Design review: an 84-residue minibinder against a DUF2190 family protein from Romboutsia

A tyrosine on a loop of the target gives this site its character: a broad aromatic ring with a leucine just before it in the sequence and an aspartate two places after. Any binder that sits here has to deal with grease, a ring and a negative charge within a few residues of one another. The target is a DUF2190 family protein from Romboutsia, and the sequence used may be one domain of it. The binder is a small helical protein. The structures and the binding effects described here are all computed estimates, and only experiments could confirm them.

Target sequence: MARYIRKGDTVQKLNNTEQVILYGDVVKLSTRIGIAASTINPGEVGTVNIVGVYEIKAESDEVLAIGETVYLNESGNITKTVGNVVVGIAVEDKASGTPFARVKIG

Starting binder sequence: SEEERRRIYYKERFRRILQGMMSDPDNPEIPDNLKPLFGPDGRRLNAKGRREFRRVMRELLRLLGPNDPDYPYVKYRYDELQRQ

Backbone model:
């Protein structure tokens, strides 16, 4: 049994770190990511987007095809190498040498 | 620090200008303070916008330095604008 609450494109996230989370930053959410919808100072609660197509910095030398599952590595880059943080899927082909990927999160 | 504050400022300004250029039916509005940088379709930079975006990226590249993890992406967009 389930009850509808809301569309669910965002979450509210406490910035419990000492670092500023900037507008557009990739935010780690356990095994997933979101994108900061605004700048979130330490100790503040802010909105993080968890659904959408985003352009995110990526391992430059990797080739991606539409539909490939991608992950976030420890360098903060999108990669096809399986890891603990699942980003989503590539929604455009990526050539080697391009320092970003276009991905659907959520 | 002052240098850190400038880096944050130029990072945010870069991201907001770039977001305004990304045409998307689901995200049609650009912030009012950025509207003077865009042409009549609200998606392409006008001459003023191109000068400002170039200035922002140049300053950000200087503040980041070539070893910063964000430098390659900003450099890519800077070179892309120069080719237009």

The tyrosine is target Y23, with L22 before it and G24 and D25 after it. The starting binder covers this end of the site with helix 1: I8 and K11 pack on L22, while E12, R15 and R16 gather around Y23. Helix 4 covers a second patch, where binder Y73, Y76 and R77 meet target E55, P99 and F100, with the positive charges of target K57 and R102 nearby. In what follows, the parent is the best design so far, and each variant is compared with it.

The first variant carries the mutations E12L, R15E and P72V. In the parent, binder E12 packs on target Y23 and hydrogen-bonds to T39; R15 packs on Y23 and G24, hydrogen-bonds to the backbone of Y23 and forms a salt bridge with D25; P72 only grazes P99. In the E12L R15E P72V variant, the bond with the target is predicted to be far weaker than in the parent, which stays as it is. The model gives no trustworthy placement for the new side chains, so there are no contacts to read. A likely contributor is R15E, which would set a negative charge near target D25, but the three mutations are not separated.

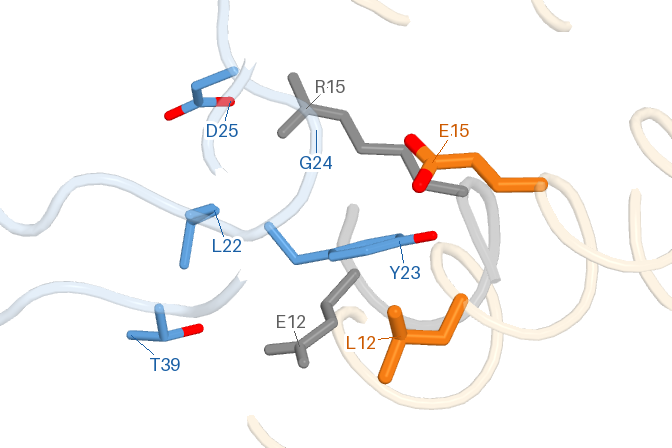
Close-up of R15E and E12L near target L22, Y23, G24, D25 and T39, with the old side chains in gray, the new ones in orange and the target's residues in blue. Dashes in these pictures mark polar contacts in a single prediction; the text counts only contacts that most of the models share.

The next variant combines E12Y, D70E and R77K. Binder E12 has the contacts just described, D70 lies at the edge of target K57, and R77 pairs with E55 and packs on F100 while sitting close to the like charge of R102. It is binding to the target that is assessed for this variant, and it is predicted to bind more strongly than the parent. All three mutations carry forward. Y12 now packs on both L22 and Y23, K77 keeps the salt bridge but not the packing on F100, and binder Y76 also reaches T98. The aromatic ring at 12 probably suits the greasy L22 and Y23 pair, though the gain belongs to the set.

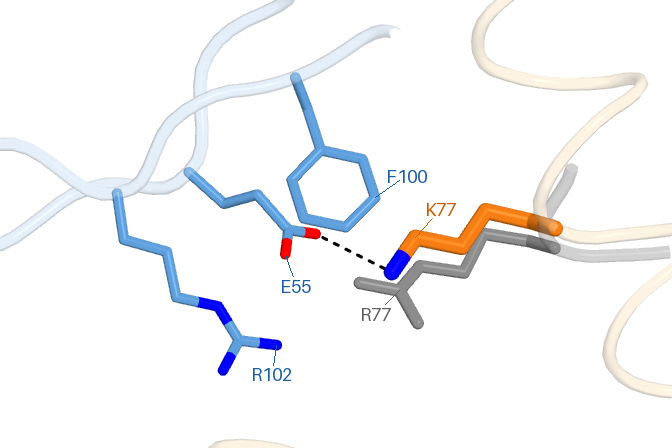
Close-up of R77K with target E55, F100 and R102.

M22I and E70D come next. Binder M22, in a loop, lightly touches target E55 and R102, and E70 lies at the edge of K57. Relative to the parent, M22I with E70D seems, by prediction, to leave complex formation with the target unaffected, and neither mutation is kept. I22 still brushes R102, D70 stays beside K57, and binder I8 packs on L22. Both changes preserve the character of side chains that make only marginal contact, which may be why little shifts.

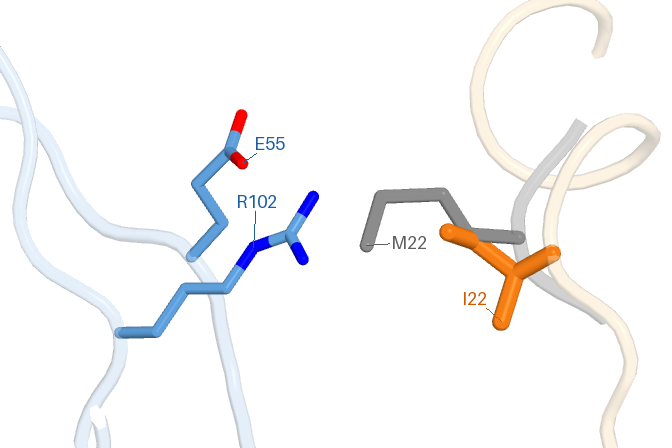
Close-up of M22I with target E55 and R102.

The E52R variant reverses a charge on helix 3, at a position with no steady contact to the target. In this variant, the bond with the target is predicted to be as strong as in the parent, which remains unchanged. R52 finds no steady contact either. The simplest inference is that the position lies too far from the interface for its charge to matter much.

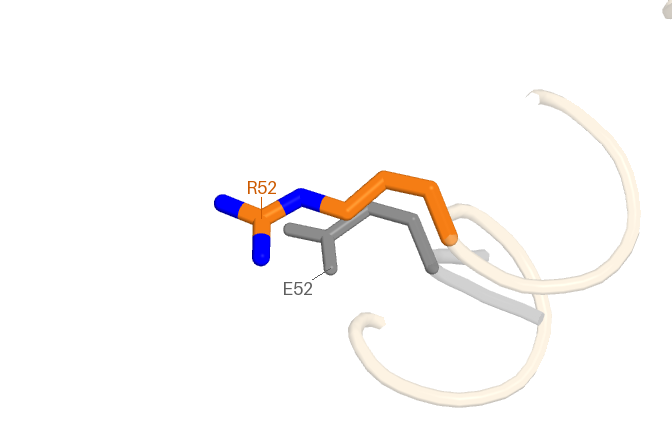
Close-up of E52R, where no target residue is close enough to be drawn.

R15K is tested alone. Binder R15 in the parent hydrogen-bonds to the backbone of target Y23, packs on that ring and pairs with D25. It is binding to the target that is assessed for the R15K variant, which is predicted to bind less strongly than the parent, so R15 stays. K15 keeps every one of those contacts, and the only listed loss is the packing of Y76 on T98, far along the binder. The contacts therefore do not explain the result; positive charge alone does not seem to be all that R15 provides.

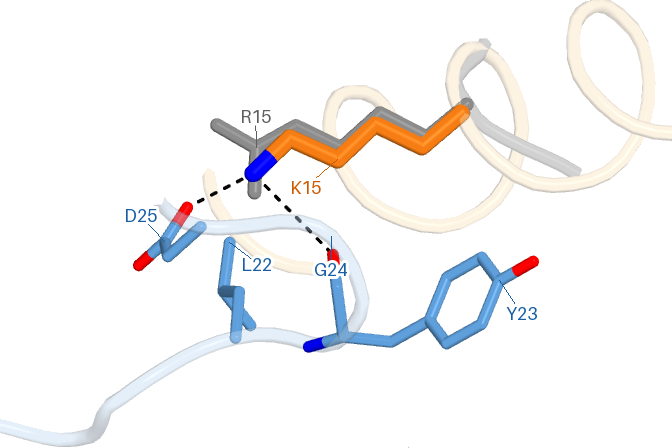
Close-up of R15K with target L22, Y23, G24 and D25.

The following variant joins R15E with Q19M and P72G. R15 has the same three interactions, Q19 lightly touches target Y23, and P72 grazes P99. Relative to the parent, this combination seems strongly to disfavor complex formation with the target, again as a prediction, and the parent is retained. No new side chain can be placed with confidence. Replacing the positive partner of D25 with a negative one is a plausible cause, but Q19M and P72G may contribute too.

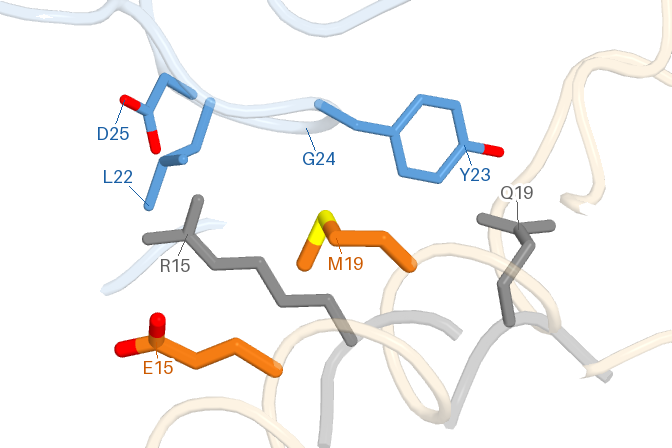
Close-up of R15E and Q19M with target L22, Y23, G24 and D25.

R16K and Y73L change both helices at once. Binder R16 packs on target Y23; Y73 packs on E55 and F100 and hydrogen-bonds to E55. In the R16K Y73L variant, the bond with the target is predicted to be weaker than in the parent, and neither mutation is adopted. K16 still packs on Y23, while L73 keeps only F100. Leucine has no polar group to offer E55, so the lost hydrogen bond is a reasonable suspect, although R16K is not ruled out.

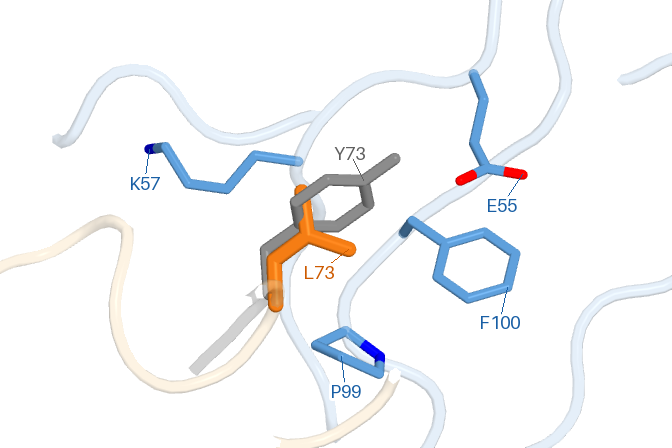
Close-up of Y73L with target E55, K57, P99 and F100.

R15K returns, now with L18I. Binder L18 lightly touches target E55, and R15 is as before. It is binding to the target that is assessed for the R15K L18I variant, and the variant is predicted to bind far less strongly than the parent, which holds its place. K15 retains D25 and packs on Y23 and G24 but loses the hydrogen bond to the Y23 backbone, and I18 has no steady contact. I8 gains L22 and E70 gains K57, evidently without making up the difference. The drop is larger than for R15K alone, so L18I may add to the harm.

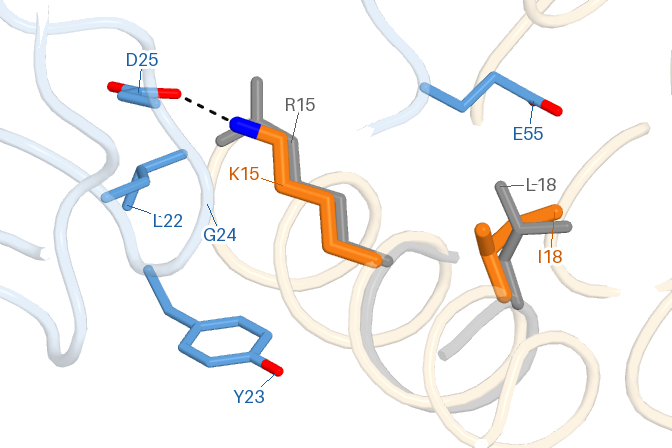
Close-up of R15K and L18I with target L22, Y23, G24, D25 and E55.

Y12V and R16F redistribute bulk on helix 1. Binder Y12 packs on target L22 and Y23, and R16 packs on Y23. Relative to the parent, Y12V with R16F seems to leave predicted complex formation with the target unaffected, and the parent is kept. V12 makes no steady contact, F16 still packs on Y23, and I8 now packs on L22. The aromatic ring at 16 may offset the one removed at 12, but the pair cannot show this separately.

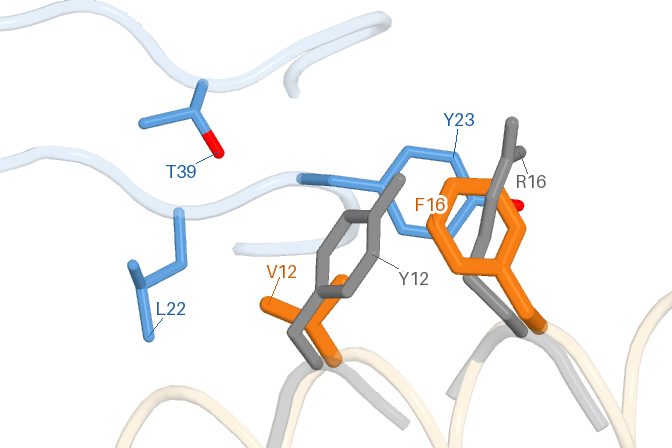
Close-up of Y12V and R16F with target L22, Y23 and T39.

The next variant has R16I, P69I and Y73F. Binder R16 packs on target Y23, P69 skims K57 and S75 from its loop, and Y73 packs on E55 and F100 with a hydrogen bond to E55. In this variant, the bond with the target is predicted to be far weaker than in the parent, so all three mutations are dropped. I16 hardly meets Y23, and F73 keeps its packing but loses the hydrogen bond. I69 and E70 both gain contact with K57. Losing polar and ring contacts together may outweigh that gain, but the individual shares are unknown.

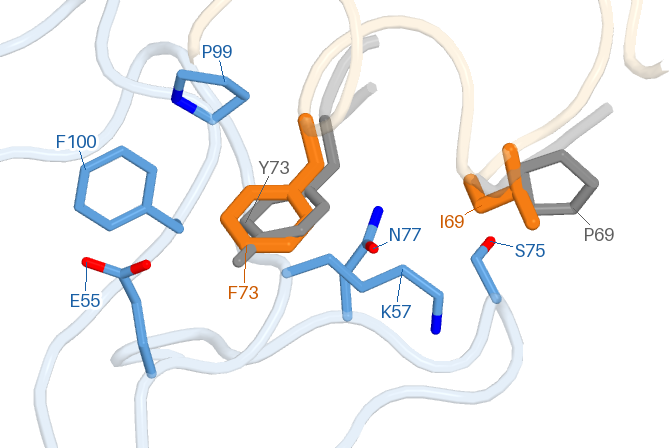
Close-up of Y73F and P69I with target E55, K57, S75, N77, P99 and F100.

P69S is a single mutation in the loop before helix 4, where binder P69 lies lightly against target K57 and S75. It is binding to the target that is assessed for the P69S variant, and it is predicted to bind more strongly than the parent. S69 is carried forward. The contacts hardly account for this: S69 touches the same two residues just as lightly, and Y76 loses its packing on T98. A small polar side chain may simply suit these polar neighbors better.

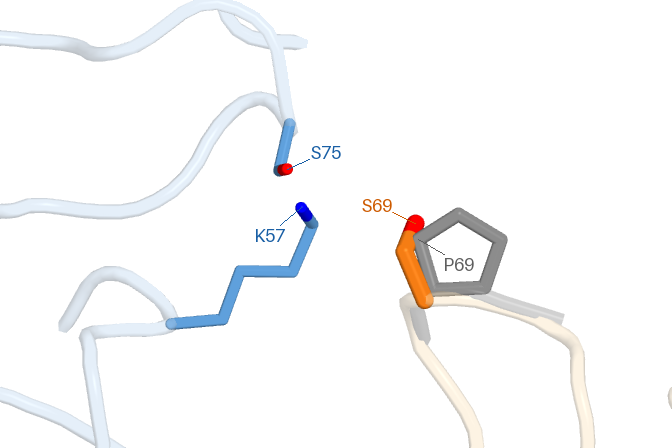
Close-up of P69S with target K57 and S75.

K11Y and Q19A both fall on helix 1. Binder K11 packs on target L22, and Q19 lightly touches Y23. Relative to the parent, K11Y with Q19A seems strongly to disfavor complex formation with the target, by prediction, and the parent stands. Neither new side chain has a dependable position, so the contacts give no reason, and the two mutations cannot be told apart.

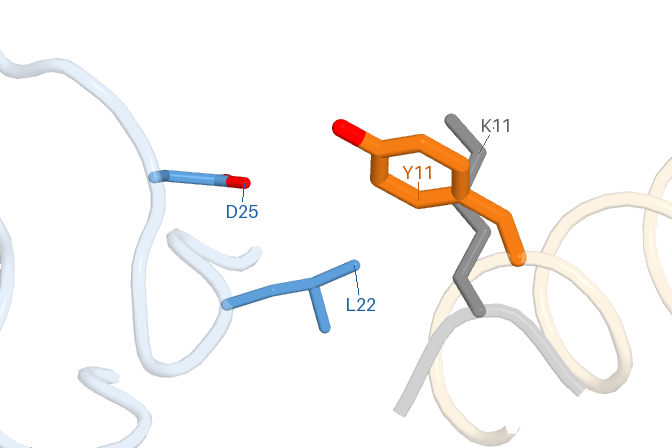
Close-up of K11Y with target L22 and D25.

M22N and K77Y are made together. Binder M22 grazes target E55 and R102; K77 pairs with E55 but lies near the like charge of R102. In the M22N K77Y variant, the bond with the target is predicted to be stronger than in the parent, and both mutations carry forward. Y77 hydrogen-bonds to E55 and packs on E55 and F100, while N22 has no steady contact. S69 now hydrogen-bonds to the backbone of S75, and Y73 packs on K57. Trading a charge near R102 for a ring against F100 is a plausible source of the gain, with M22N's part unresolved.

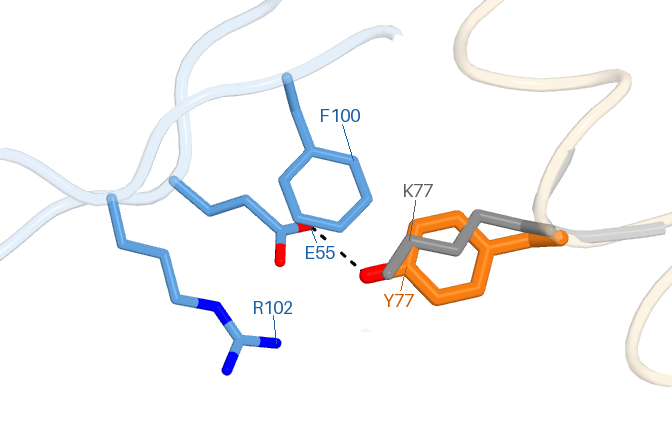
Close-up of K77Y with target E55, F100 and R102.

Q19E stands alone. Binder Q19 lightly touches target Y23. It is binding to the target that is assessed for the Q19E variant, which is predicted to bind less strongly than the parent, so Q19 remains. E19 does gain a hydrogen bond to Y23, but R15 loses its packing on that ring and S69 loses its bond to the S75 backbone. Those losses may cost more than the new bond brings.

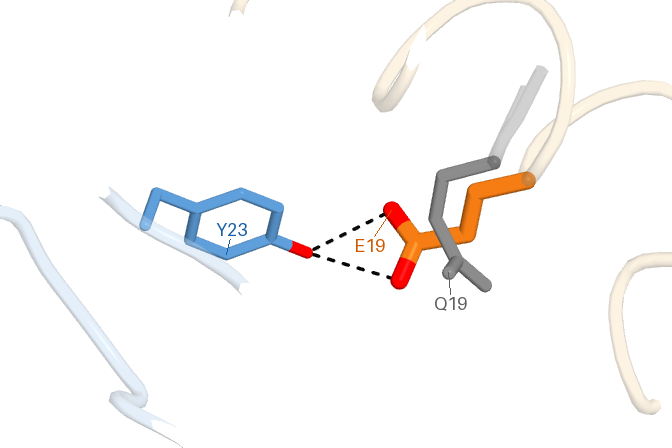
Close-up of Q19E with target Y23.

Y12W and E70M are paired next. Binder Y12 packs on target L22 and Y23, and E70 sits at the edge of K57. Relative to the parent, Y12W with E70M seems strongly to disfavor complex formation with the target, on the computed estimate, and neither is kept. W12 holds Y23 but not L22, M70 still only skims K57, and S69 loses its bond to the S75 backbone, although R15 gains G24. Methionine also removes a negative charge near K57, which may matter alongside the poorer fit at 12.

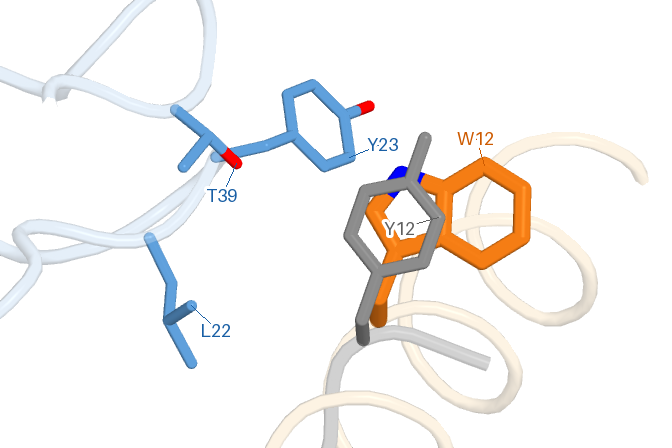
Close-up of Y12W with target L22, Y23 and T39.

The next variant carries R16K, L18F and Q19E. Binder R16 packs on target Y23, L18 lightly touches E55, and Q19 lightly touches Y23. In this variant, the bond with the target is predicted to be far weaker than in the parent, which is unchanged. K16 still packs on Y23, F18 packs on E55, and E19 both packs on and hydrogen-bonds to Y23. Yet Y12 loses L22 and S69 loses the S75 backbone. The added bulk at 18 may disturb the helix's fit, but this is only an inference.

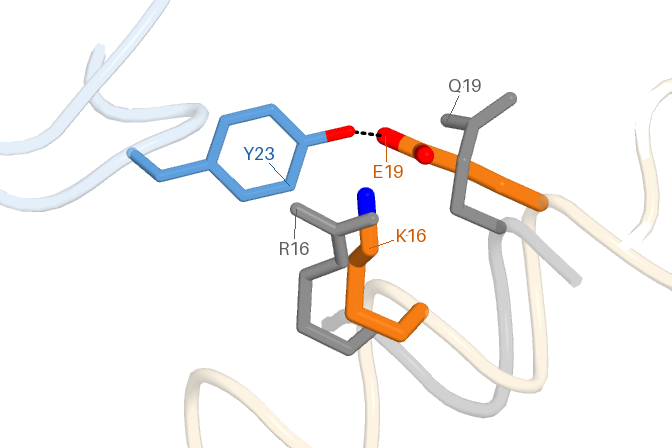
Close-up of R16K and Q19E with target Y23.

R15M and P72V follow. Binder R15 bonds to the backbone of target Y23, packs on its ring and pairs with D25; P72 grazes P99. It is binding to the target that is assessed for the R15M P72V variant, and the variant is predicted to bind far less strongly than the parent, so both mutations are set aside. M15 barely reaches Y23, and being uncharged it cannot pair with D25. K11 picks up that salt bridge and V72 packs on P99, but Y12 loses L22 and S69 loses the S75 backbone. The missing charge at 15 is the likeliest problem, with P72V unresolved.

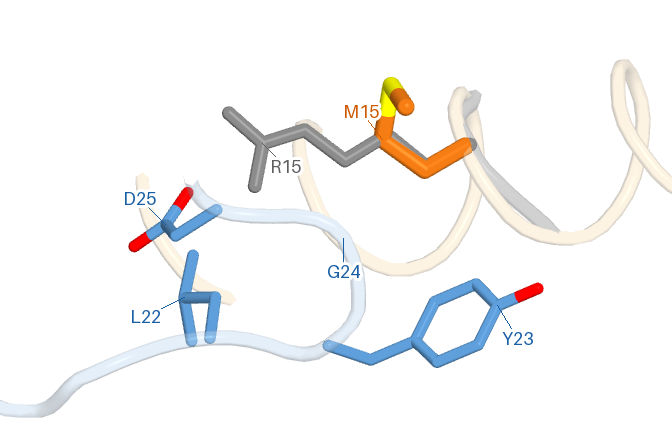
Close-up of R15M with target L22, Y23, G24 and D25.

K11L and Y76E touch both ends of the interface. Binder K11 packs on target L22, and Y76 packs on P99 and F100. Relative to the parent, K11L with Y76E seems strongly to disfavor complex formation with the target, as modelled, and the parent is retained. No reliable placement exists for either new side chain. Glutamate lacks the ring that lies on P99 and F100, which may explain part of the loss.

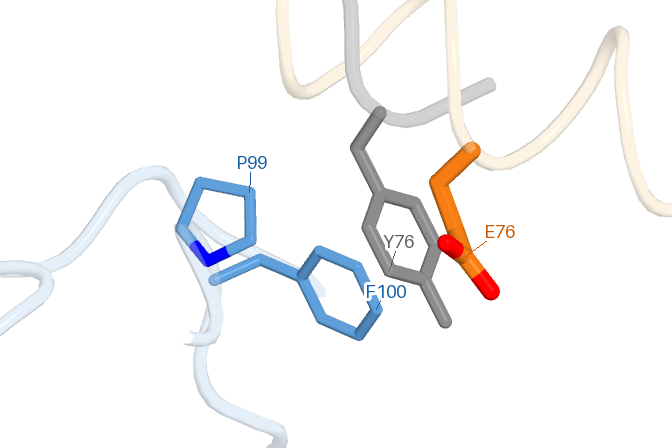
Close-up of Y76E with target P99 and F100.

I8L and S69E are tried together. Binder I8 lightly touches target L22, and S69 hydrogen-bonds to K57 and to the backbone of S75. In the I8L S69E variant, the bond with the target is predicted to be as strong as in the parent, and the parent is not replaced. L8 packs on V20 and L22, and E69 forms a salt bridge with K57 and packs on S75, while Y73 loses K57. The new charge pairing probably compensates for the hydrogen bonds given up.

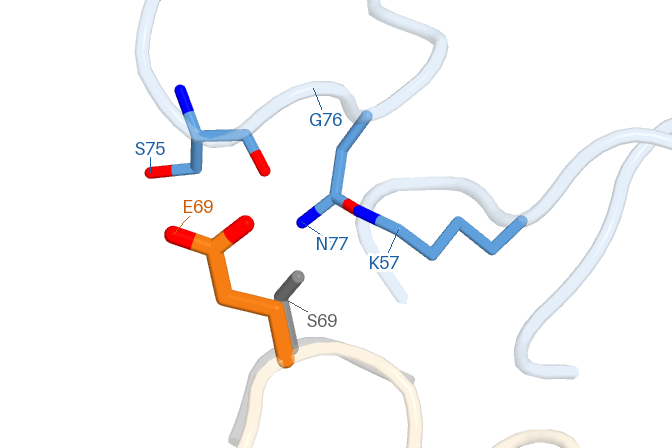
Close-up of S69E with target K57, S75, G76 and N77.

The best design overall is therefore the M22N K77Y variant, which also holds E12Y, P69S and D70E from earlier rounds. Its predicted binding is far stronger than that of the starting binder, and its modelled interface is confident.

Final binder sequence: SEEERRRIYYKYRFRRILQGMNSDPDNPEIPDNLKPLFGPDGRRLNAKGRREFRRVMRELLRLLGPNDSEYPYVKYYYDELQRQ

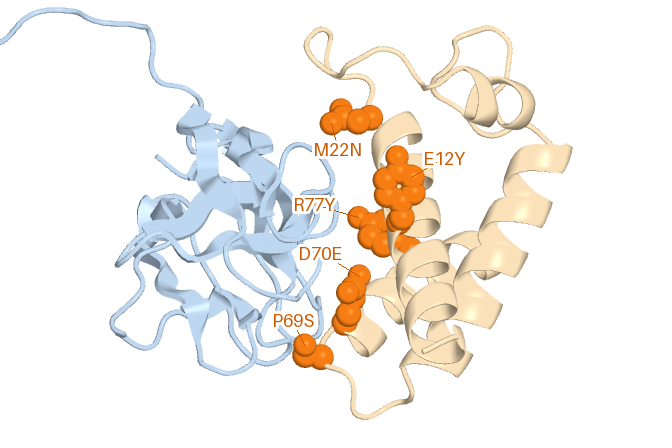
The whole final complex, with the target in pale blue, the binder in pale orange and the side chains that differ from the start shown as orange spheres.

What this target wants, as far as the predictions go, is a binder that treats the two patches differently. Around target L22, Y23 and D25, they favor arginine at binder position 15: lysine alone is predicted to be weaker, and glutamate or methionine appears only in variants with large predicted losses. Tyrosine at 12 spans L22 and Y23 well; valine is tolerated alongside R16F, whereas leucine and tryptophan occur only in poor combinations. Position 16 should keep contact with Y23, through arginine or perhaps phenylalanine. Q19 is best left alone, since even a new hydrogen bond from glutamate does not help. K11 and L18 also look worth keeping, with less certainty because their mutations were never isolated.

Around target E55, P99 and F100, the predictions favor tyrosines at 73, 76 and 77, which offer rings to F100 and, at 73 and 77, hydrogen bonds to E55. Near K57 and S75, a small polar serine at 69 is favored over proline, and glutamate looks acceptable there. An acidic residue at 70 is a sensible default beside K57, and aspartate and glutamate appear interchangeable. P72 has been changed only alongside R15, so it remains an open question. The main things to avoid are negative charge facing D25, loss of the polar group facing E55, and the assumption that one added contact will pay for others lost.